Designing an antibody Fv against ribosomal protein uL23

The target is large ribosomal subunit protein uL23 from the Microgenomates group, possibly one domain of it: MKHVVFKPRISEKSLDLASTGWYTFVVGNNARKEEITKAVNDLYGVTVTDVRTANVVGKERRVGKNRKVLRKSDWKKAFVRLSKGQKIDAFEVTSEGEKKT

The starting Fv, numbered sequentially along each chain, is: VH: EVQLVESGPSLVKPSQTLSLTCSVTGDSVKSSLWNWIRKFPGNKLEFMGYILPKGRTFYKPSLKSRISITRDTSKNQYFLQLNSVTAEDTATYYCARLTRNDNEYEEYMDYWGQGTSVTVSS VL: DIQMTQTTSSLSASLGDGITISCRASQDILSFINWYQQKPDGTVKLLIYYLNDLQSGVPSRFSGSGSGTDYSLTISNLEQEDIATYFCQQYFYTTWTFGGGTKLEIK

In silico complex, binder last:
């Protein structure tokens, strides 16, 4: 089975983007924008109105003790915009996490 | 070296709020991500939630209605509150630092506290 | 909702042996897996992150492998200090889940 959308990406940057209506996902390296749209629509019951992608170059590491450098697979980040008023629950956070002294 | 130490009561009555403190040295509570994890009897580990550098929190959905993670950056501490506890919340509670790399392949807890045992009983 | 299963809850081996601890995910996790060690005194350490990268200070006799739904931690040349419980953890999905642990004993 082909997985187009792997997971939501939760970070300070992606949470900042979510406040403006853009949601960040890890997607398959060969995922096309149309496939991402359908997958997010189906998975979250939303209407995606725009998709942007960015490729992330795979990490290199040595295999064994000083033998070979292996480059792990590239992957793709997707930014999706939803119809006005829609949200994705995986990006719901609390903005109050500090205790006053 | 980064160190984390959990503190709080070892016994909490049902329906009360469990409150724990994690004291952090060797890193700033303001600049990293900070977790709470618990281990039930029988070795079942459960991720509970974390607080991000800007003070936002992410919670495991099943706990979201009862959990609160907060911090005090001046004391370099962060806190867990778990409301309306039952015997099923009896566990060892750990605080841990979450590390997340820029290449987005790596996300792990590299420093853990020793854990504090909490029993929920009448 | 990704279940991580370590079917072997307890394992006995002799000093110097090699052992393999299995971890199965309920779906493909694309090698987004970490391994943790909990010593009998309760101390928890990260051993391996992102499938097979060793954390600083972890001996090279520890290694990780696998793909898709099937993953393994291998410990070669067992030493007394390896007595511990080993947990796999997926971070493919935002709600992280752990395996049930495999307790290693040296007989």

All structures and binding effects described here are predicted by computation, and none has been measured.

1. Heavy-chain E106Q, in CDR-H3, is paired with light-chain Y49E, in the framework. Predicted binding is about the same, so the starting design remains the incumbent. Heavy-chain Glu106 forms a salt bridge with target Lys59, whereas the neutral glutamine only grazes it. Light-chain Glu49 takes over that bridge, at a position that had no stable contact, while light-chain Asp53 loses its bridges to target Arg61 and Lys72. Moving the acid from one chain to the other seems to bring no net gain.

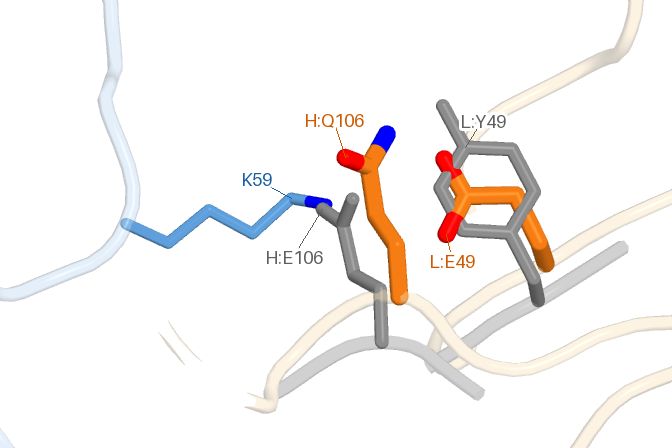
Heavy-chain E106Q and light-chain Y49E near target Lys59, with old side chains in gray, new ones in orange and target residues in blue. Throughout, dashed lines are the polar contacts of just the one model drawn; the text follows the consensus of the predictions, so the two can differ.

2. Heavy-chain E104K reverses a charge in CDR-H3. The calculation has no real preference, and the swap is dropped. Glu104 lies against target Arg9 and Trp75 and forms salt bridges with target Arg9 and Lys77. The lysine makes no lasting contact, as might be expected among positive residues. Heavy-chain Tyr105 now rests on target Arg9 and Lys77, so the loop may compensate by rearranging.

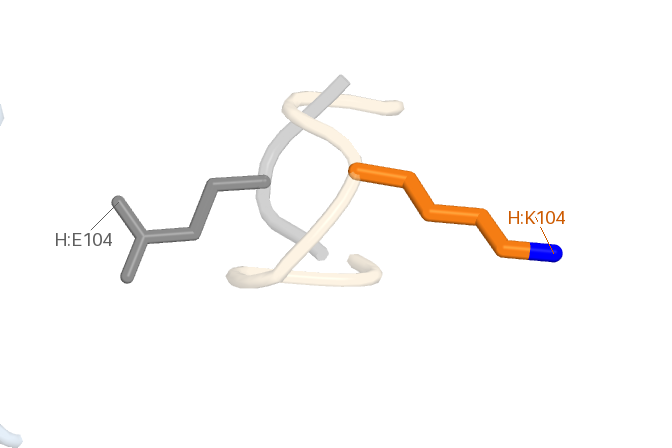
Heavy-chain E104K, with the old binder laid onto the new pose and no target residue near enough to be drawn.

3. The next swap is heavy-chain P53R, in CDR-H2. Expected affinity is essentially unchanged, and the incumbent stays. Pro53 sits against target Glu12. Arginine could in principle pair with that acid, but the model shows only a backbone hydrogen bond. An opposite charge nearby does not guarantee a salt bridge.

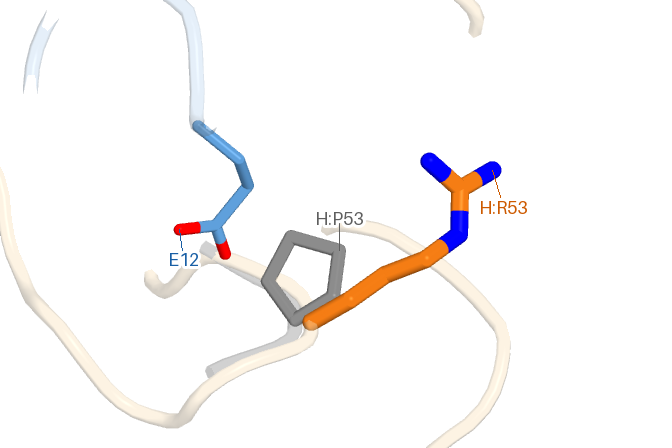
Heavy-chain P53R beside target Glu12.

4. Light-chain Y91R changes CDR-L3. The variant ties with the incumbent by the score and is set aside. Both residues make a backbone hydrogen bond with target Lys7, which probably explains the tolerance. Arginine also brings a positive charge close to that lysine, at no evident cost.

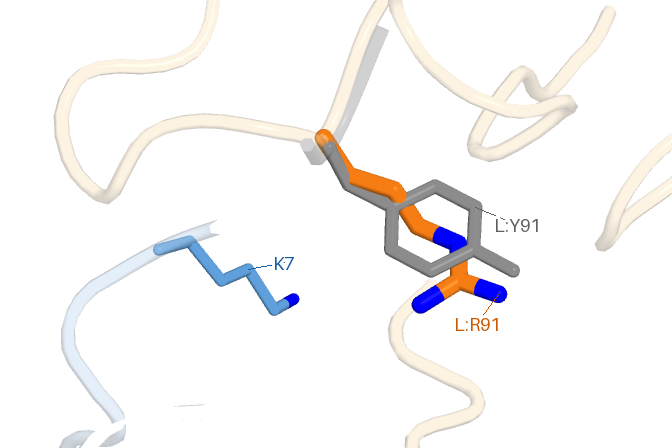
Light-chain Y91R beside target Lys7.

5. Heavy-chain R56T, in CDR-H2, is combined with light-chain Y91D. The calculation strongly disfavors the pair, and it is discarded. In the incumbent, heavy-chain Arg56 forms salt bridges with target Glu12 and Asp16, hydrogen-bonds to the Glu12 backbone and lies against target Leu15 and Val93. Threonine has neither the reach nor the charge for this role. However, the variant cannot be placed reliably on the target, so its contacts are unknown and either swap could be responsible.

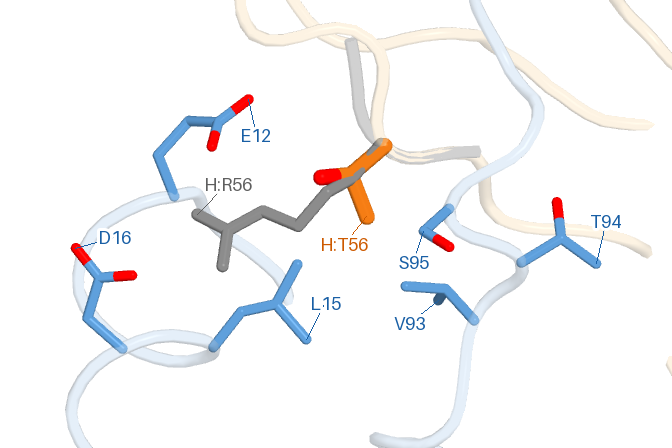
Heavy-chain R56T with target Glu12, Leu15, Asp16 and Val93 to Ser95.

6. Heavy-chain L52F, in CDR-H2, comes with light-chain F92S, in CDR-L3. Predicted binding holds level, and neither is kept. Heavy-chain Phe52 covers target Ser11, Glu12 and Leu15, just as leucine does. Light-chain Ser92 gives up the ring's packing against target Phe6. The salt bridges from heavy-chain Lys54 to target Asp16 and from heavy-chain Arg56 to target Glu12 also disappear, though new contacts with target Thr94 and Ile10 may offset these losses.

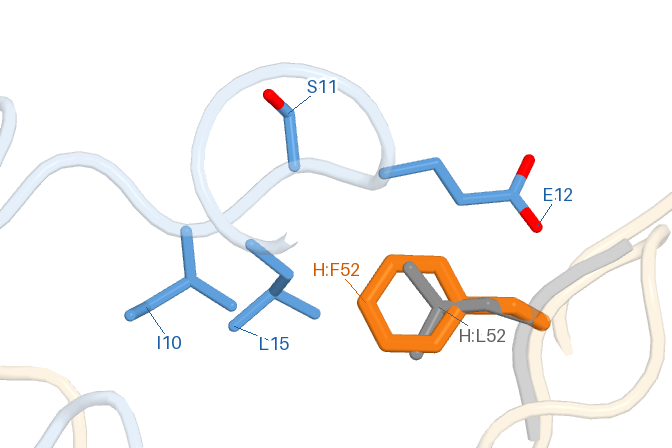
Heavy-chain L52F with target Ile10, Ser11, Glu12 and Leu15.

7. Two light-chain swaps are made together, L30F in CDR-L1 and F92V in CDR-L3. This variant is expected to be a stronger binder and becomes the incumbent. Leu30 touches target Phe6, while the larger Phe30 reaches both Phe6 and His3 on the target. Position 92 loses its own packing on target Phe6, with valine only brushing that stretch. An aromatic ring may be better placed at position 30 than at 92, although neither swap is tested alone.

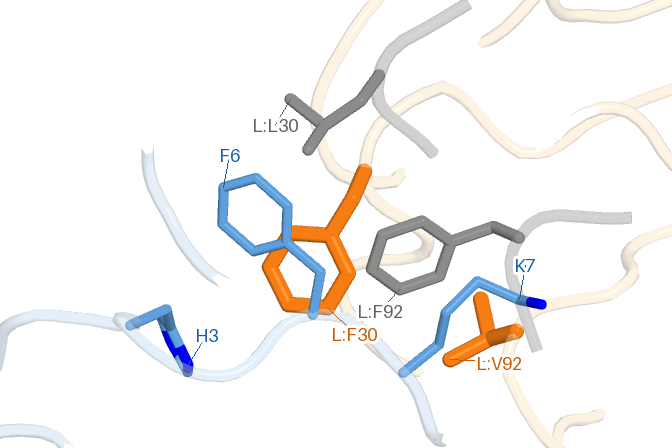
Light-chain L30F and F92V with target His3, Phe6 and Lys7.

8. Heavy-chain L52F returns, now with heavy-chain R56K. Predicted binding is weaker, so the incumbent stands. Phe52 touches target Ser11, Glu12 and Leu15, where this incumbent's leucine touches only Glu12. Lys56 retains contact with target Val93 but loses arginine's bonds to target Glu12 and Asp16, and heavy-chain Lys54 loses its bridge to Asp16 too. Since L52F was tolerated in variant 6, R56K is the likelier cause. Lysine preserves the charge but lacks the broad guanidinium group that can bond to several partners at once.

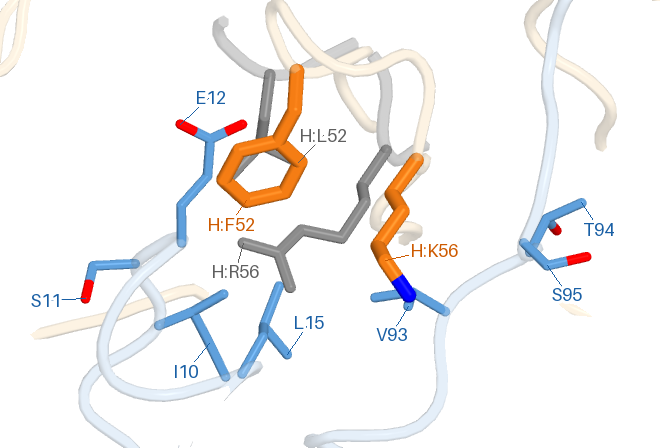
Heavy-chain R56K and L52F with target Ile10 to Glu12, Leu15 and Val93 to Ser95.

9. Heavy-chain Y50K is a single swap in CDR-H2. It is expected to reduce affinity and is not adopted. Tyrosine and lysine alike only skim target Ile10, and other heavy-chain residues even gain contacts with target Gly97. The contacts do not explain the decline. One possibility is that the ring helps support the binder's own loops.

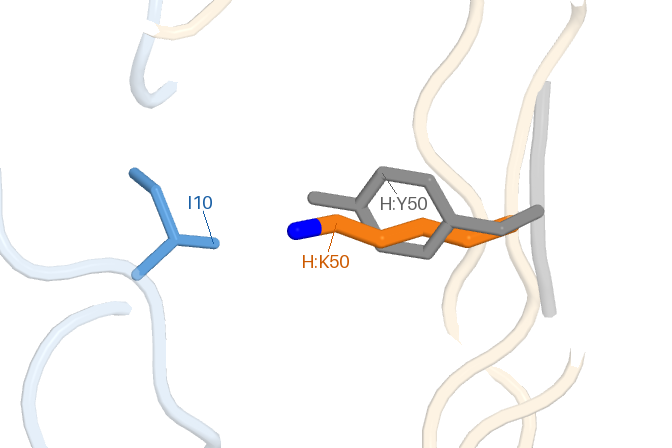
Heavy-chain Y50K near target Ile10.

10. Heavy-chain D102E and N103D alter adjacent CDR-H3 positions. The variant is neither superior nor inferior by the score, and the incumbent is retained. Asp102 hardly reaches target Arg9, whereas Glu102 makes a backbone hydrogen bond with it and also bonds to target Ser11. Position 103 stays marginal, and its new acid forms no salt bridge with nearby target Arg9 or Lys77. The added hydrogen bonds may simply replace bonds to water.

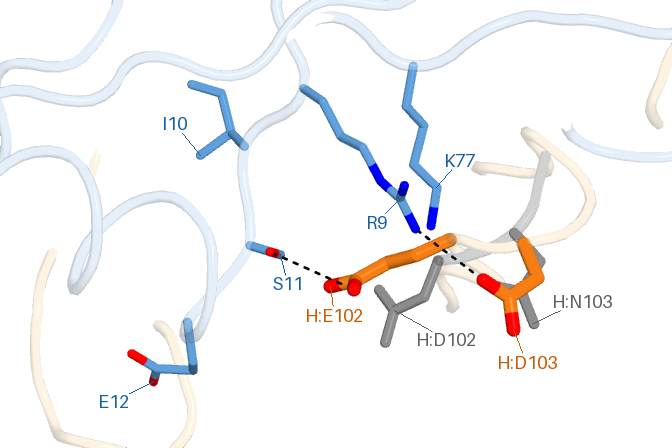
Heavy-chain D102E and N103D with target Arg9 to Glu12 and Lys77.

11. Heavy-chain R56K is now paired with light-chain V92D. The result is expected to be a weaker binder, and both swaps are dropped. This time heavy-chain Lys56 keeps target Leu15 and Asp16 but loses Glu12 and Val93, and heavy-chain Lys54 again loses its bridge to Asp16. Light-chain Asp92 is peripheral, like the valine. Its share of the decline is unknown, but lysine once more reproduces only part of arginine's network.

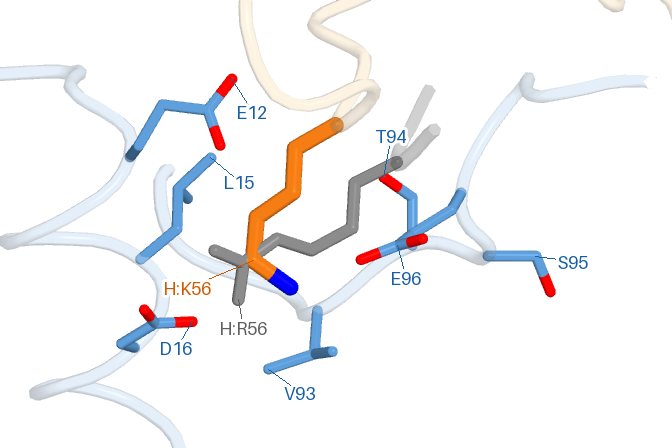
Heavy-chain R56K with target Glu12, Leu15, Asp16 and Val93 to Glu96.

12. Heavy-chain D102P and E104D revisit CDR-H3. The calculation rates them about equal to the incumbent, which stays. Pro102 and Asp104 each gain a backbone hydrogen bond with target Arg9, while the contact that Glu104 makes with target Lys59 in this incumbent is lost. These positions appear to accept quite different side chains.

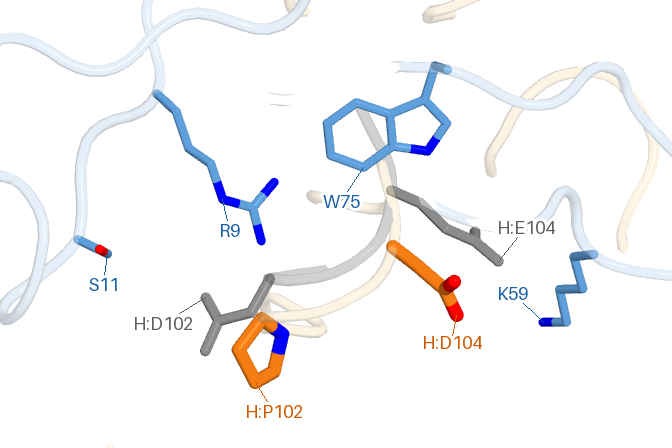
Heavy-chain E104D and D102P with target Arg9, Ser11, Lys59 and Trp75.

13. Heavy-chain R56A in CDR-H2 accompanies heavy-chain E107K in CDR-H3. The variant is inferior by the score and is not carried forward. Ala56 touches only target Val93, leaving target Glu12 and Asp16 without their arginine partner. Lys107 loses the glutamate's salt bridge to target Lys7 and finds no stable replacement. Both swaps remove favorable charge pairs, so either or both may contribute.

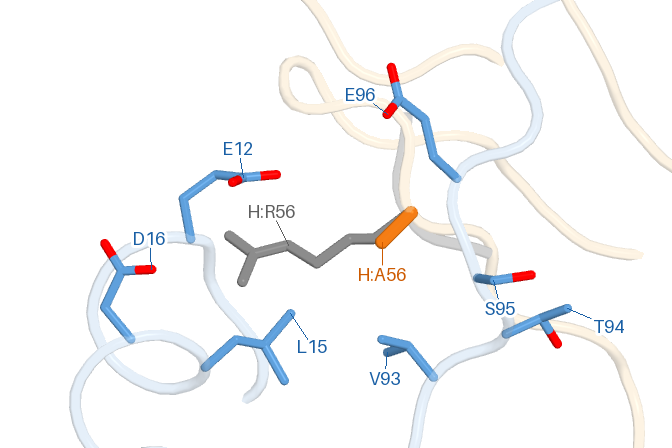
Heavy-chain R56A with target Glu12, Leu15, Asp16 and Val93 to Glu96.

14. Heavy-chain Y105L is made alone, in CDR-H3. Predicted binding is much stronger, and this variant becomes the incumbent. Leucine packs against target Val26 and Trp75, the same partners as the tyrosine it replaces. Around it, heavy-chain Asn101 gains a backbone hydrogen bond with target Arg9, and heavy-chain Glu106 switches its salt bridge from target Lys59 to Lys72. Heavy-chain Lys64 also pairs with target Glu92, though it does so in several variants that bring no gain. The compact, branched side chain plausibly fits this hydrophobic patch better and lets the loop settle.

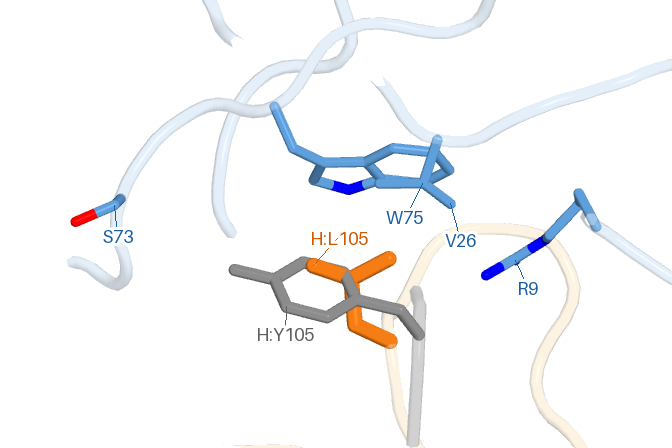
Heavy-chain Y105L with target Arg9, Val26, Ser73 and Trp75.

15. Heavy-chain D102E is tried by itself. Expected affinity hardly moves, so aspartate stays. Glutamate keeps the backbone hydrogen bond to target Arg9 and adds a hydrogen bond to target Ser11, contact with Lys13 and a salt bridge to Lys77. As in variant 10, extra polar contacts bring no clear benefit, perhaps because stripping water from a flexible, charged side chain costs about as much as they return.

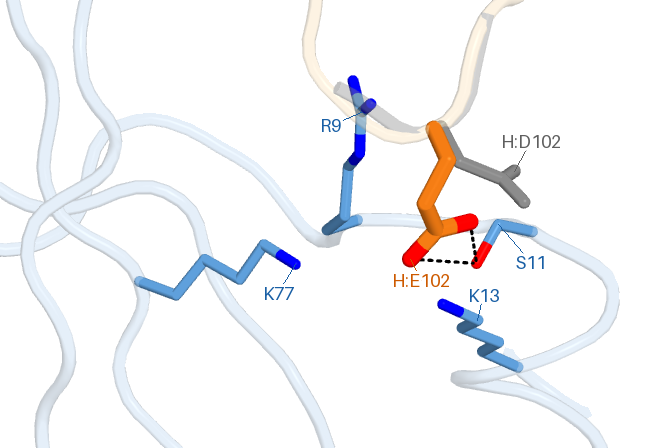
Heavy-chain D102E with target Arg9, Ser11, Lys13 and Lys77.

16. Heavy-chain T57I and F58I place two isoleucines in CDR-H2. The pair is favored by the calculation and is kept. Ile57 preserves the backbone-to-backbone hydrogen bond with target Thr94 and trades threonine's additional hydrogen bond for packing on target Thr94 and Glu96. Phe58 only skirts target Ala90 and Glu92, whereas Ile58 sits against target Val93. Heavy-chain Tyr59 also gains contact with target Thr94. Branched side chains suit an extended backbone and may help this segment lie along the target, but their separate effects are unknown.

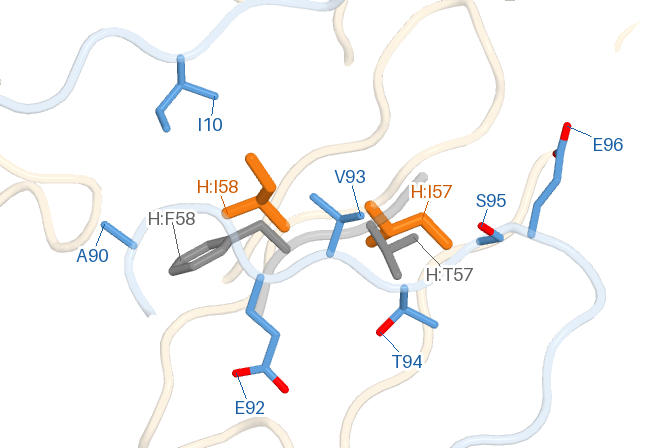
Heavy-chain T57I and F58I with target Ile10, Ala90 and Glu92 to Glu96.

The best design overall is variant 16, which carries light-chain L30F and F92V with heavy-chain T57I, F58I and Y105L. Its interface is modelled with confidence, and its predicted binding is much stronger than that of the starting Fv.

Its sequence is: VH: EVQLVESGPSLVKPSQTLSLTCSVTGDSVKSSLWNWIRKFPGNKLEFMGYILPKGRIIYKPSLKSRISITRDTSKNQYFLQLNSVTAEDTATYYCARLTRNDNELEEYMDYWGQGTSVTVSS VL: DIQMTQTTSSLSASLGDGITISCRASQDIFSFINWYQQKPDGTVKLLIYYLNDLQSGVPSRFSGSGSGTDYSLTISNLEQEDIATYFCQQYVYTTWTFGGGTKLEIK

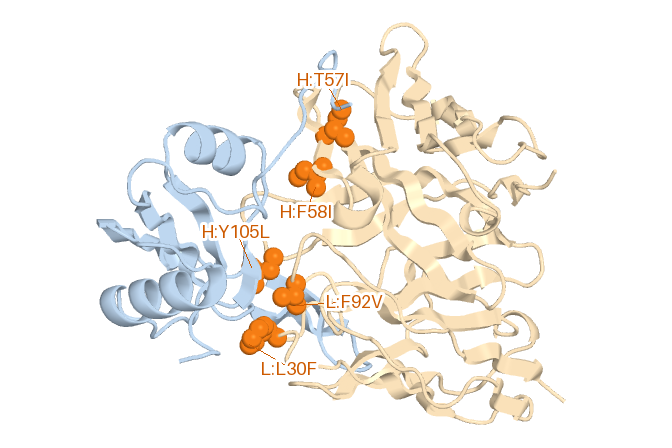
The final complex, with the target in pale blue, the binder in pale orange and side chains that differ from the start as orange spheres.

Against this target, the predictions favor well-fitted nonpolar side chains alongside an intact charged anchor. The anchor appears to be heavy-chain Arg56, which joins heavy-chain Lys54 at the acidic patch of target Glu12 and Asp16. Every variant that replaces it fares worse, even with lysine, although each also carries a second swap. The clearest single gain comes from leucine at heavy-chain 105, against target Val26 and Trp75. Isoleucines at heavy-chain 57 and 58 are favored together along target Val93 to Glu96, as is light-chain Phe30, against target His3 and Phe6, when paired with valine at light-chain 92.

Heavy-chain Glu107 and light-chain Asp53 supply acids for target Lys7, Arg61 and Lys72 in the final model, though their individual worth is untested. The predictions argue against replacing heavy-chain Arg56 or putting lysine at heavy-chain 50, and they give little reward for the polar and charge swaps tried at heavy-chain 53, 102 to 104 and 106, or at light-chain 49 and 91.